The target is a leucine rich repeat variant protein from a Deltaproteobacteria bacterium: MQSKDNDVPKNLFQQIRDMTVAQKIEFSRRAGKEARSILLRDPSKVVQMAVIQSPKITESEILMVARNRQVEDDVLRYIVSRRDWIKNYSIKVALVNNPKTPMAVALRLIPSLAPKDLSNLVRSKAVPRALAAAAERRLKEMRR

The starting binder is a nanobody (VHH): EVQLVESGGGLVQAGGSLRLSCVASGITIGIDTVAWYRQPPGNERDWVATIVYRVTAYADSVKGRFTVSRDNAKNTLYLQMNSLEPEDTATYYCWDLNNRIWGQGTLVTVSS

A model of the two together, with the target as the first chain:
């Protein structure tokens, strides 16, 4: 049995792989959820950033990115810079628990966390000790 | 009203440098995806460089010679062009992805 690769329509992954950076950036604005997922894993940071700025991007996709330990730190910095995303409490919690989140960013989120989530940070082995210490200090302040 | 206005083009000798500006009004370009394109005489518009937030990317033909940057206080996008070659001769356009608008362009002519 023999397959004819040239006669088979390209799947979505192959179509995106064959795009230039400029084409991927333009496509990110009209891309569906599956295509955005592929583009978020693109090796180019500007492509990843263009996807996050897509008018079609959903809050659930931003939350997924905030939980993803493989994303570049500039993507996480961008999410924090957007008030419309950072107002979402679940996104805040995802960001502080993500080891890729820059320390300065994570520290700024500590004052807005509920005691349960601060307690989880204190016990966490996935976050830097400085962040866990800041969470513990905040918990002590709130109990006064 | 969203508007992009390019400036800084002109005639320059090969090996020279030039800095283009793109002033935005009606939008804040500090976090937007903004790009430079160029259209050589008789040819289609080619992508040159993109900046979004803090990250940049360049066409292979300009890497190491061109630098895109942004001044948020002036709401202005820049293109620093060094080691210019005659093949860089084109009308240069600023493009905002979110609003899908072009500026009117600024002509750069690089002579031998």
């Amino acid at each position: 049995m023999q397959s004819k690769d040239n006669d088979v329509p390209k799947n979505l992954f192959q179509q995106i792989r064959d795009m230039t950076v400029a084409q991927k950036i333009e496509f990110s604005r009209r891309a569906g959820k599956e295509a955005r997922s592929i583009l978020l894993r693109d090796p180019s940071k500007v492509v990843q950033m263009a996807v996050i700025q897509s008018p079609k991007i959903t809050e659930s996709e931003i939350l997924m990115v905030a939980r993803n330990r493989q994303v570049e730190d500039d993507v996480l910095r961008y999410i924090v810079s957007r008030r419309d995303w950072i107002k979402n409490y679940s996104i805040k919690v995802a960001l502080v628990n993500n080891p890729k989140t820059p320390m300065a960013v994570a520290l700024r989120l500590i004052p807005s966390l509920a005691p349960k989530d601060l307690s989880n940070l204190v016990r966490s082995k996935a976050v830097p000790r400085a962040l866990a210490a800041a969470a513990e200090r905040r918990l002590k302040e709130m109990r006064r | 009203e969203v508007q992009l206005v390019e400036s800084g083009g002109g005639l320059v000798q090969a090996g020279g440098s030039l800095r283009l500006s793109c002033v935005a009004s009606g939008i804040t370009i500090g976090i937007d995806t903004v790009a430079w394109y160029r259209q050589p005489p008789g040819n289609e518009r080619d992508w040159v460089a993109t900046i979004v937030y803090r990250v940049t990317a360049y066409a292979d033909s300009v890497k190491g010679r061109f630098t895109v940057s942004r001044d948020n206080a002036k709401n202005t996008l820049y293109l620093q062009m060094n080691s210019l070659e005659p093949e860089d001769t084109a009308t240069y356009y600023c493009w905002d992805l979110n609003n899908r608008i072009w500026g009117q362009g600024t002509l750069v002519t690089v002579s031998s």

The site is mostly helical. Target residues V21, A22, I25, V46, M49, A50 and Y78 offer a largely hydrophobic surface, accompanied by polar Q53, acidic E26 and D74, and basic R29, K45 and R77. The nanobody meets it with all three CDRs and framework residue W47. Numbering is sequential along each chain and follows no antibody scheme.

All structures and outcomes here are predictions from a structural model, plausible but untested by experiment. Each mutant adds one substitution to the baseline, meaning the best design so far, and is compared with it.

## Mutant 1: R100→K

In the binder's CDR3, R100 forms a salt bridge with target E26 but also sits near the like charge of target R29. Predicted binding is stronger with lysine, and K100 joins the baseline.

The lysine has no consistent target contact, and binder V55 loses its contact with target M49. Relief from repulsion by R29 may be worth more than the lost salt bridge.

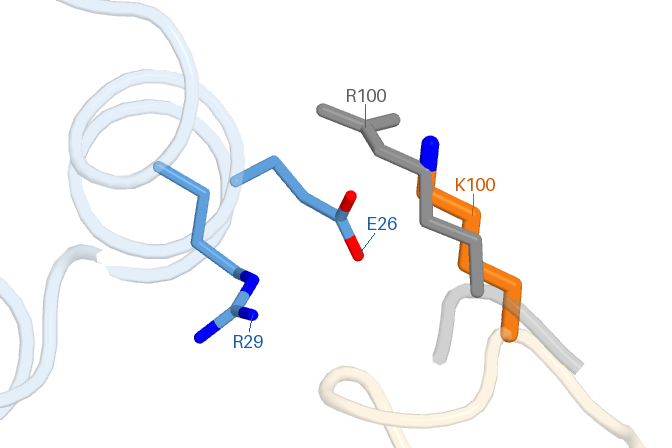
R100→K beside target E26 and R29, with the old side chain in gray, the new one in orange and target residues in blue. The close-ups each come from a single predicted structure, whose polar contacts are dashed; the text counts only contacts that most of the models share.

## Mutant 2: L97→N

L97, also in CDR3, lies against target I25, E26 and R29. Asparagine weakens predicted binding, so leucine stays.

N97 touches target R29 and makes a backbone hydrogen bond to it, but leaves I25 and E26. A short polar amide is probably a poor cover for an isoleucine and the aliphatic stems of charged residues.

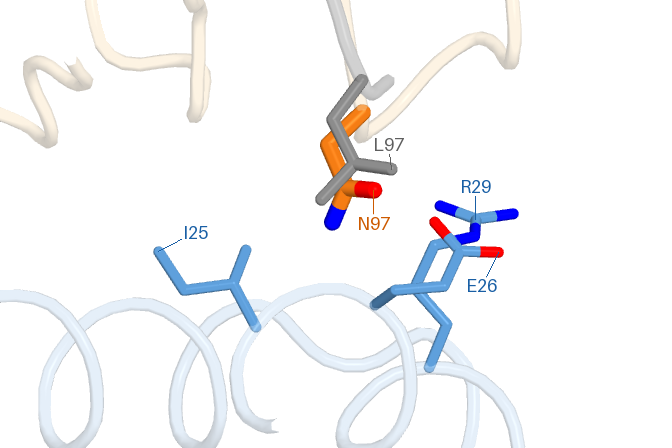
L97→N with target I25, E26 and R29.

## Mutant 3: R54→Q

The baseline's CDR2 residue R54 pairs with target D74 while lying close to target R77. With glutamine, predicted binding is far weaker, and the substitution is dropped.

The mutant cannot be placed reliably on the target. Losing the salt bridge likely costs much more than removing the nearby repulsion gains.

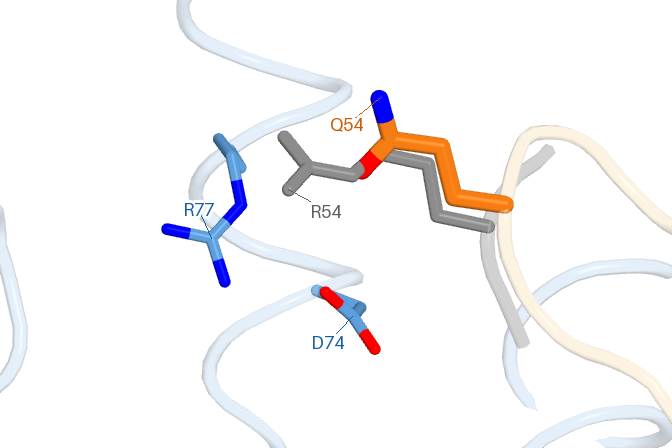
R54→Q with target D74 and R77.

## Mutant 4: N98→W

N98 in CDR3 only grazes target R29 and Q53. Tryptophan makes predicted binding much weaker, and the baseline stands.

No dependable binding geometry emerges, so there are no new contacts to interpret. The indole may be too large for this spot, or it may disturb the loop's shape.

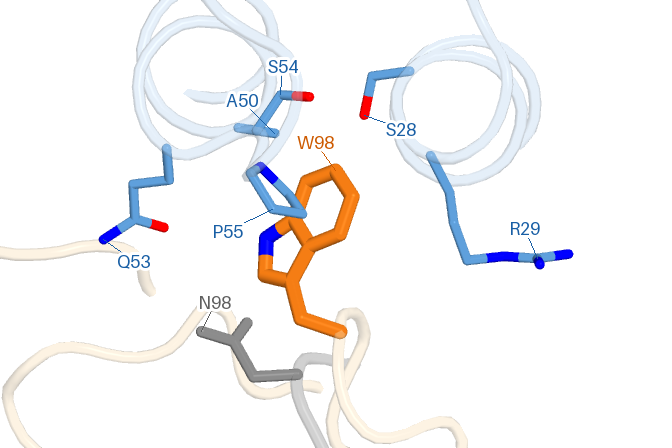
N98→W with target residues including R29, A50 and Q53.

## Mutant 5: V55→E

CDR2's V55 rests against target K45, V46 and D74. Predicted binding is far weaker for the glutamate mutant, so valine remains.

The model finds no convincing arrangement of the complex. Although target K45 could offer a charge partner, the carboxylate would also lie near acidic D74 and hydrophobic V46, which is probably an unfavorable trade.

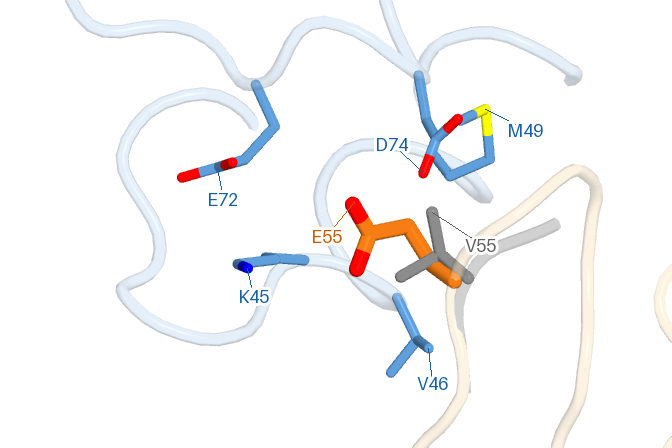
V55→E, laid onto the earlier design's pose, with target K45, V46, M49, E72 and D74.

## Mutant 6: D32→N

D32 in CDR1 makes only marginal contact with target Q53. Swapping the acid for its amide leaves predicted binding about the same, and D32 is retained.

N32 touches Q53 just as lightly, while binder V55 regains contact with target M49. The charge at position 32 appears to matter little.

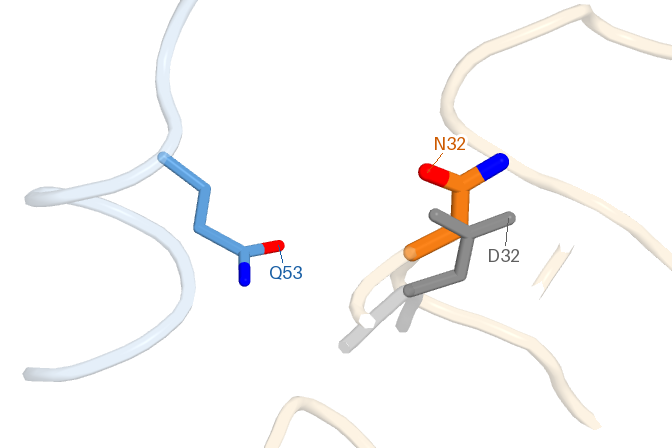
D32→N with target Q53.

## Mutant 7: N98→T

This substitution puts a small, branched side chain at binder position 98, where asparagine brushes target R29 and Q53. The result is weaker predicted binding, and it is not kept.

T98 makes a backbone hydrogen bond to target R29, so the contacts do not explain the loss. Branching close to the backbone may suit the loop less well.

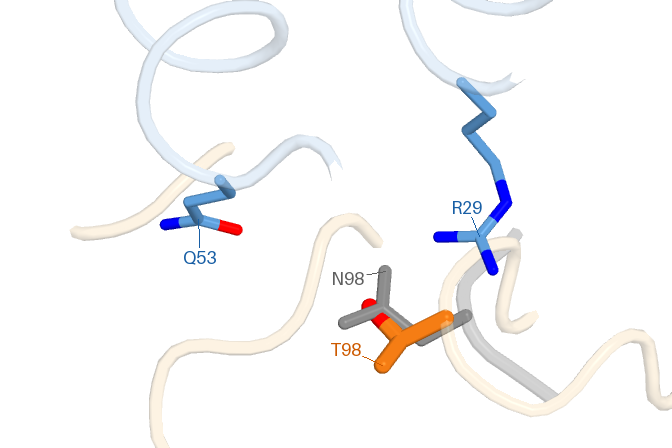
N98→T with target R29 and Q53.

## Mutant 8: N98→D

Aspartate keeps the shape of binder N98 and adds a negative charge where it skims target R29 and Q53. Predicted binding is essentially unchanged, so the baseline keeps asparagine.

D98 forms a salt bridge with target R29, and binder T33 gains a hydrogen bond to the same arginine. The cost of taking these polar groups out of water may cancel the benefit of pairing them.

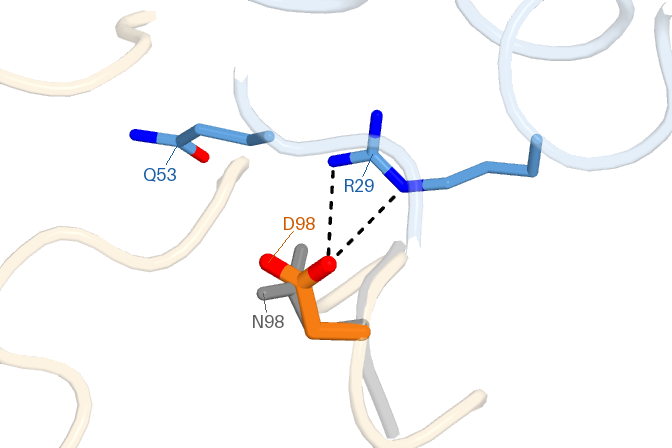
N98→D with target R29 and Q53.

## Mutant 9: T33→I

In the baseline, CDR1's T33 has only slight contact with target I25 and Q53. Isoleucine gives stronger predicted binding and is carried forward alongside K100.

I33 settles against target I25 and A50, and binder V55 again reaches target M49. Isoleucine keeps threonine's branching but is larger and has no hydroxyl, which probably matches this nonpolar patch better.

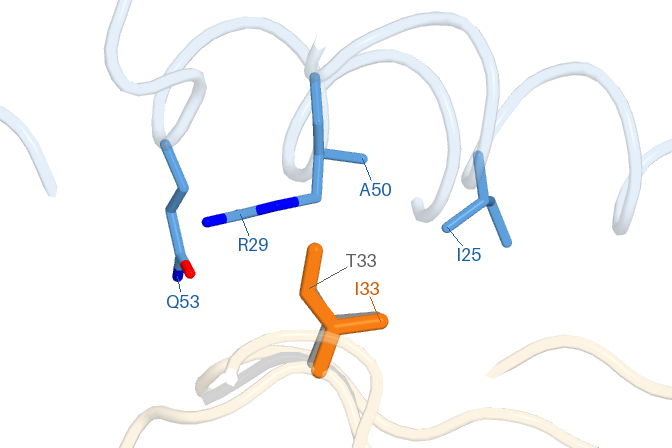
T33→I with target I25, R29, A50 and Q53.

## Mutant 10: A57→F

The methyl group of A57 in CDR2 contacts target V46. Predicted binding becomes much weaker with phenylalanine, and alanine stays.

The modelled complex is too uncertain to assign contacts. If the binder already sits close to target V46 here, an aromatic ring could hold the two surfaces apart.

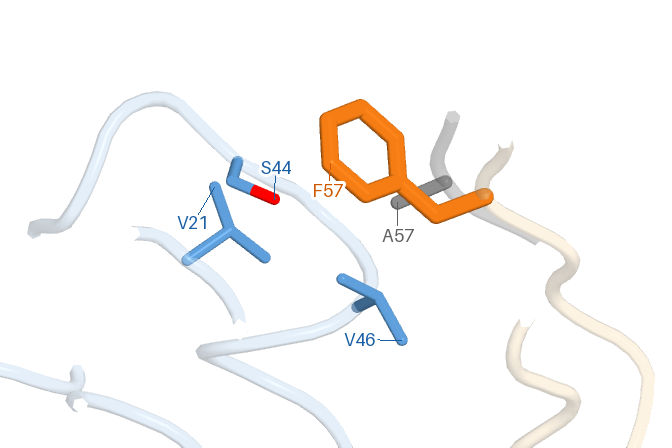
A57→F with target V21, S44 and V46.

## Mutant 11: N98→Y

With I33 in place, binder N98 has just a glancing contact with target R29. The tyrosine mutant has weaker predicted binding and is set aside.

Y98 lies against target Q53 and hydrogen bonds to both its side chain and its backbone. These added contacts do not account for the outcome, though fitting the ring might strain CDR3.

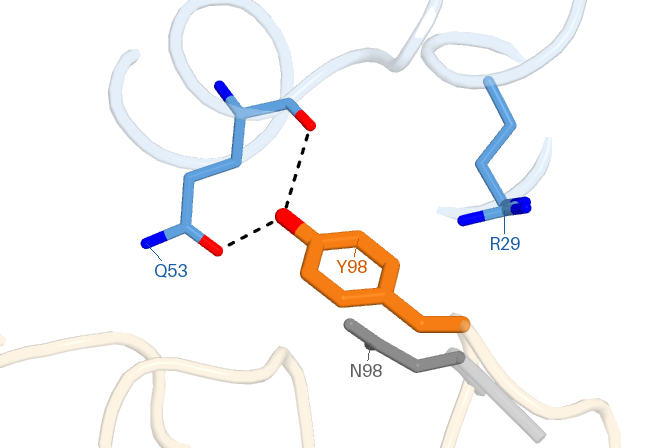
N98→Y with target R29 and Q53.

## Mutant 12: V52→I

V52 in CDR2 sits on the target's hydrophobic V46 and M49. Adding one carbon makes no appreciable difference to predicted binding, and V52 remains.

I52 keeps both contacts and reaches target A50, but binder I33 loses its contact with target I25. The substitution seems to redistribute packing without improving it.

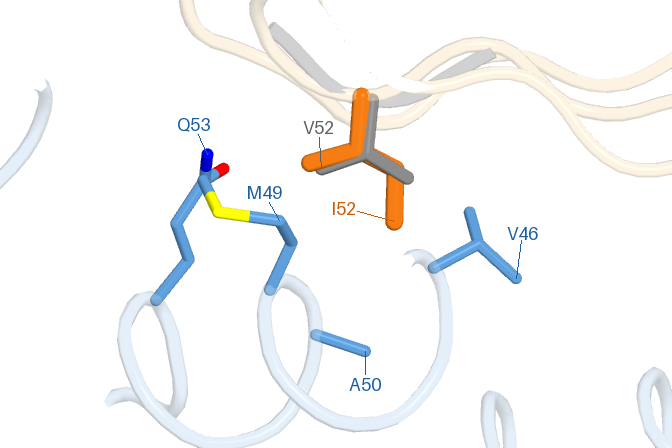
V52→I with target V46, M49, A50 and Q53.

## Mutant 13: V52→R

Here a long, charged side chain replaces the binder valine that contacts target V46 and M49. Far weaker predicted binding follows, and the baseline is unchanged.

The mutant has no well-defined position on the target. Arginine would probably crowd this hydrophobic spot and bury a charge without a partner.

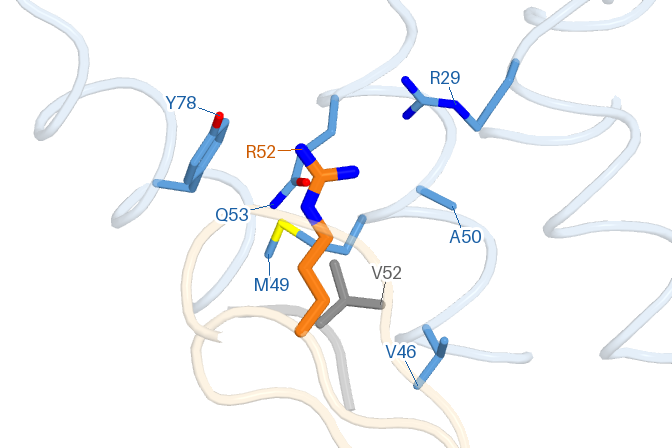
V52→R, laid onto the earlier design's pose, with target residues including V46, M49 and A50.

## Mutant 14: T50→Y

T50 in CDR2 touches target I25 and V46. Tyrosine strengthens predicted binding, so Y50 enters the baseline with I33 and K100.

Y50 keeps the contact with target I25 and exchanges V46 for A22. Its broad ring likely covers this nonpolar helical surface more fully than threonine can.

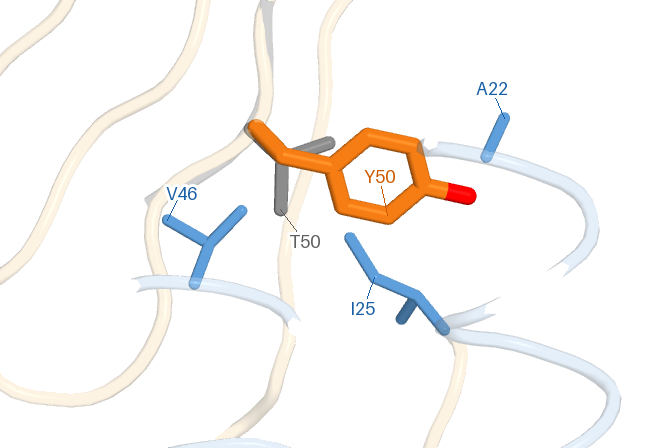
T50→Y with target A22, I25 and V46.

## Mutant 15: V55→A

Alanine trims binder V55, which contacts target K45, V46 and D74. Predicted binding holds roughly level, and the substitution is not adopted.

A55 still touches target K45 and V46 but no longer reaches D74. That contact appears dispensable, suggesting that glutamate's earlier problem lies in its charge or length.

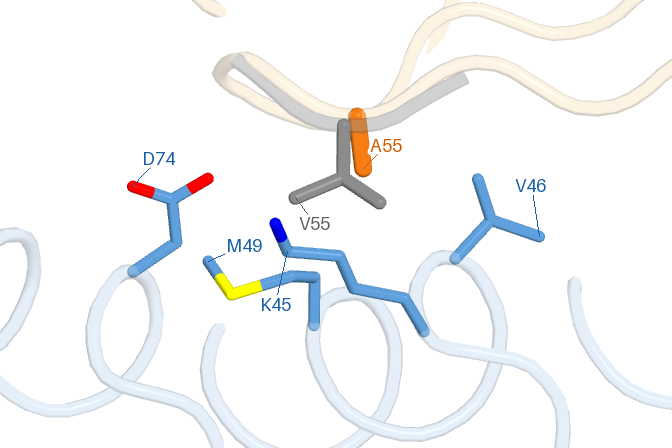
V55→A with target K45, V46, M49 and D74.

## Mutant 16: A57→V

Valine adds two methyl groups to binder A57, which rests on target V46. Predicted binding is weaker, so alanine is kept.

V57 touches target V21 as well as V46, yet the extra contact brings no benefit. Together with the larger loss for phenylalanine, this suggests a tight space where the penalty grows with size.

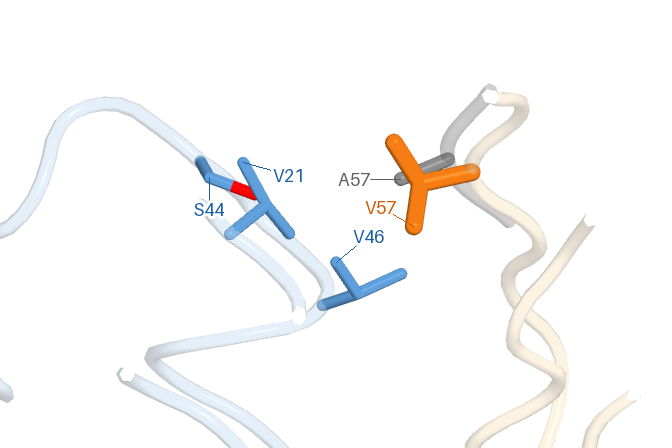
A57→V with target V21, S44 and V46.

## The resulting design

The best design carries T33→I, T50→Y and R100→K, and its sequence is: EVQLVESGGGLVQAGGSLRLSCVASGITIGIDIVAWYRQPPGNERDWVAYIVYRVTAYADSVKGRFTVSRDNAKNTLYLQMNSLEPEDTATYYCWDLNNKIWGQGTLVTVSS

Its predicted binding is far stronger than that of the starting nanobody, and its interface is modelled with confidence.

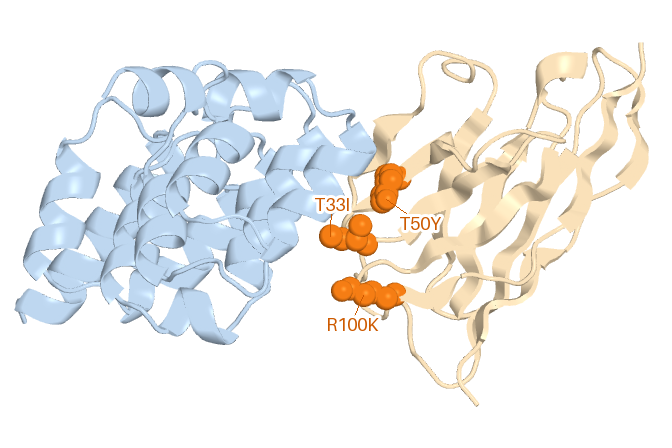
The whole final complex, with the target in pale blue, the binder in pale orange and side chains that differ from the start as orange spheres.

## What this target wants

The predictions favor close-fitting nonpolar coverage of the target's helices. Binder I33, Y50 and L97 gather around target I25, while valine or isoleucine at binder position 52 covers target V46 and M49. Binder W47 lies on target V21 and A22, and binder Y53 on target M49, R77 and Y78, although no mutant tests either position.

Elsewhere on the binder, they favor alanine at 57, a small nonpolar residue at 55, and asparagine or aspartate at 98. Arginine is preferred at 54, where it pairs with target D74, whereas lysine does better than arginine at 100.

The changes to avoid, on these predictions, are arginine at 52, glutamate at 55, glutamine at 54, a short polar residue at 97, extra bulk at 57, and threonine or large aromatics at 98. An added hydrogen bond or salt bridge does not by itself mean stronger predicted binding at this site.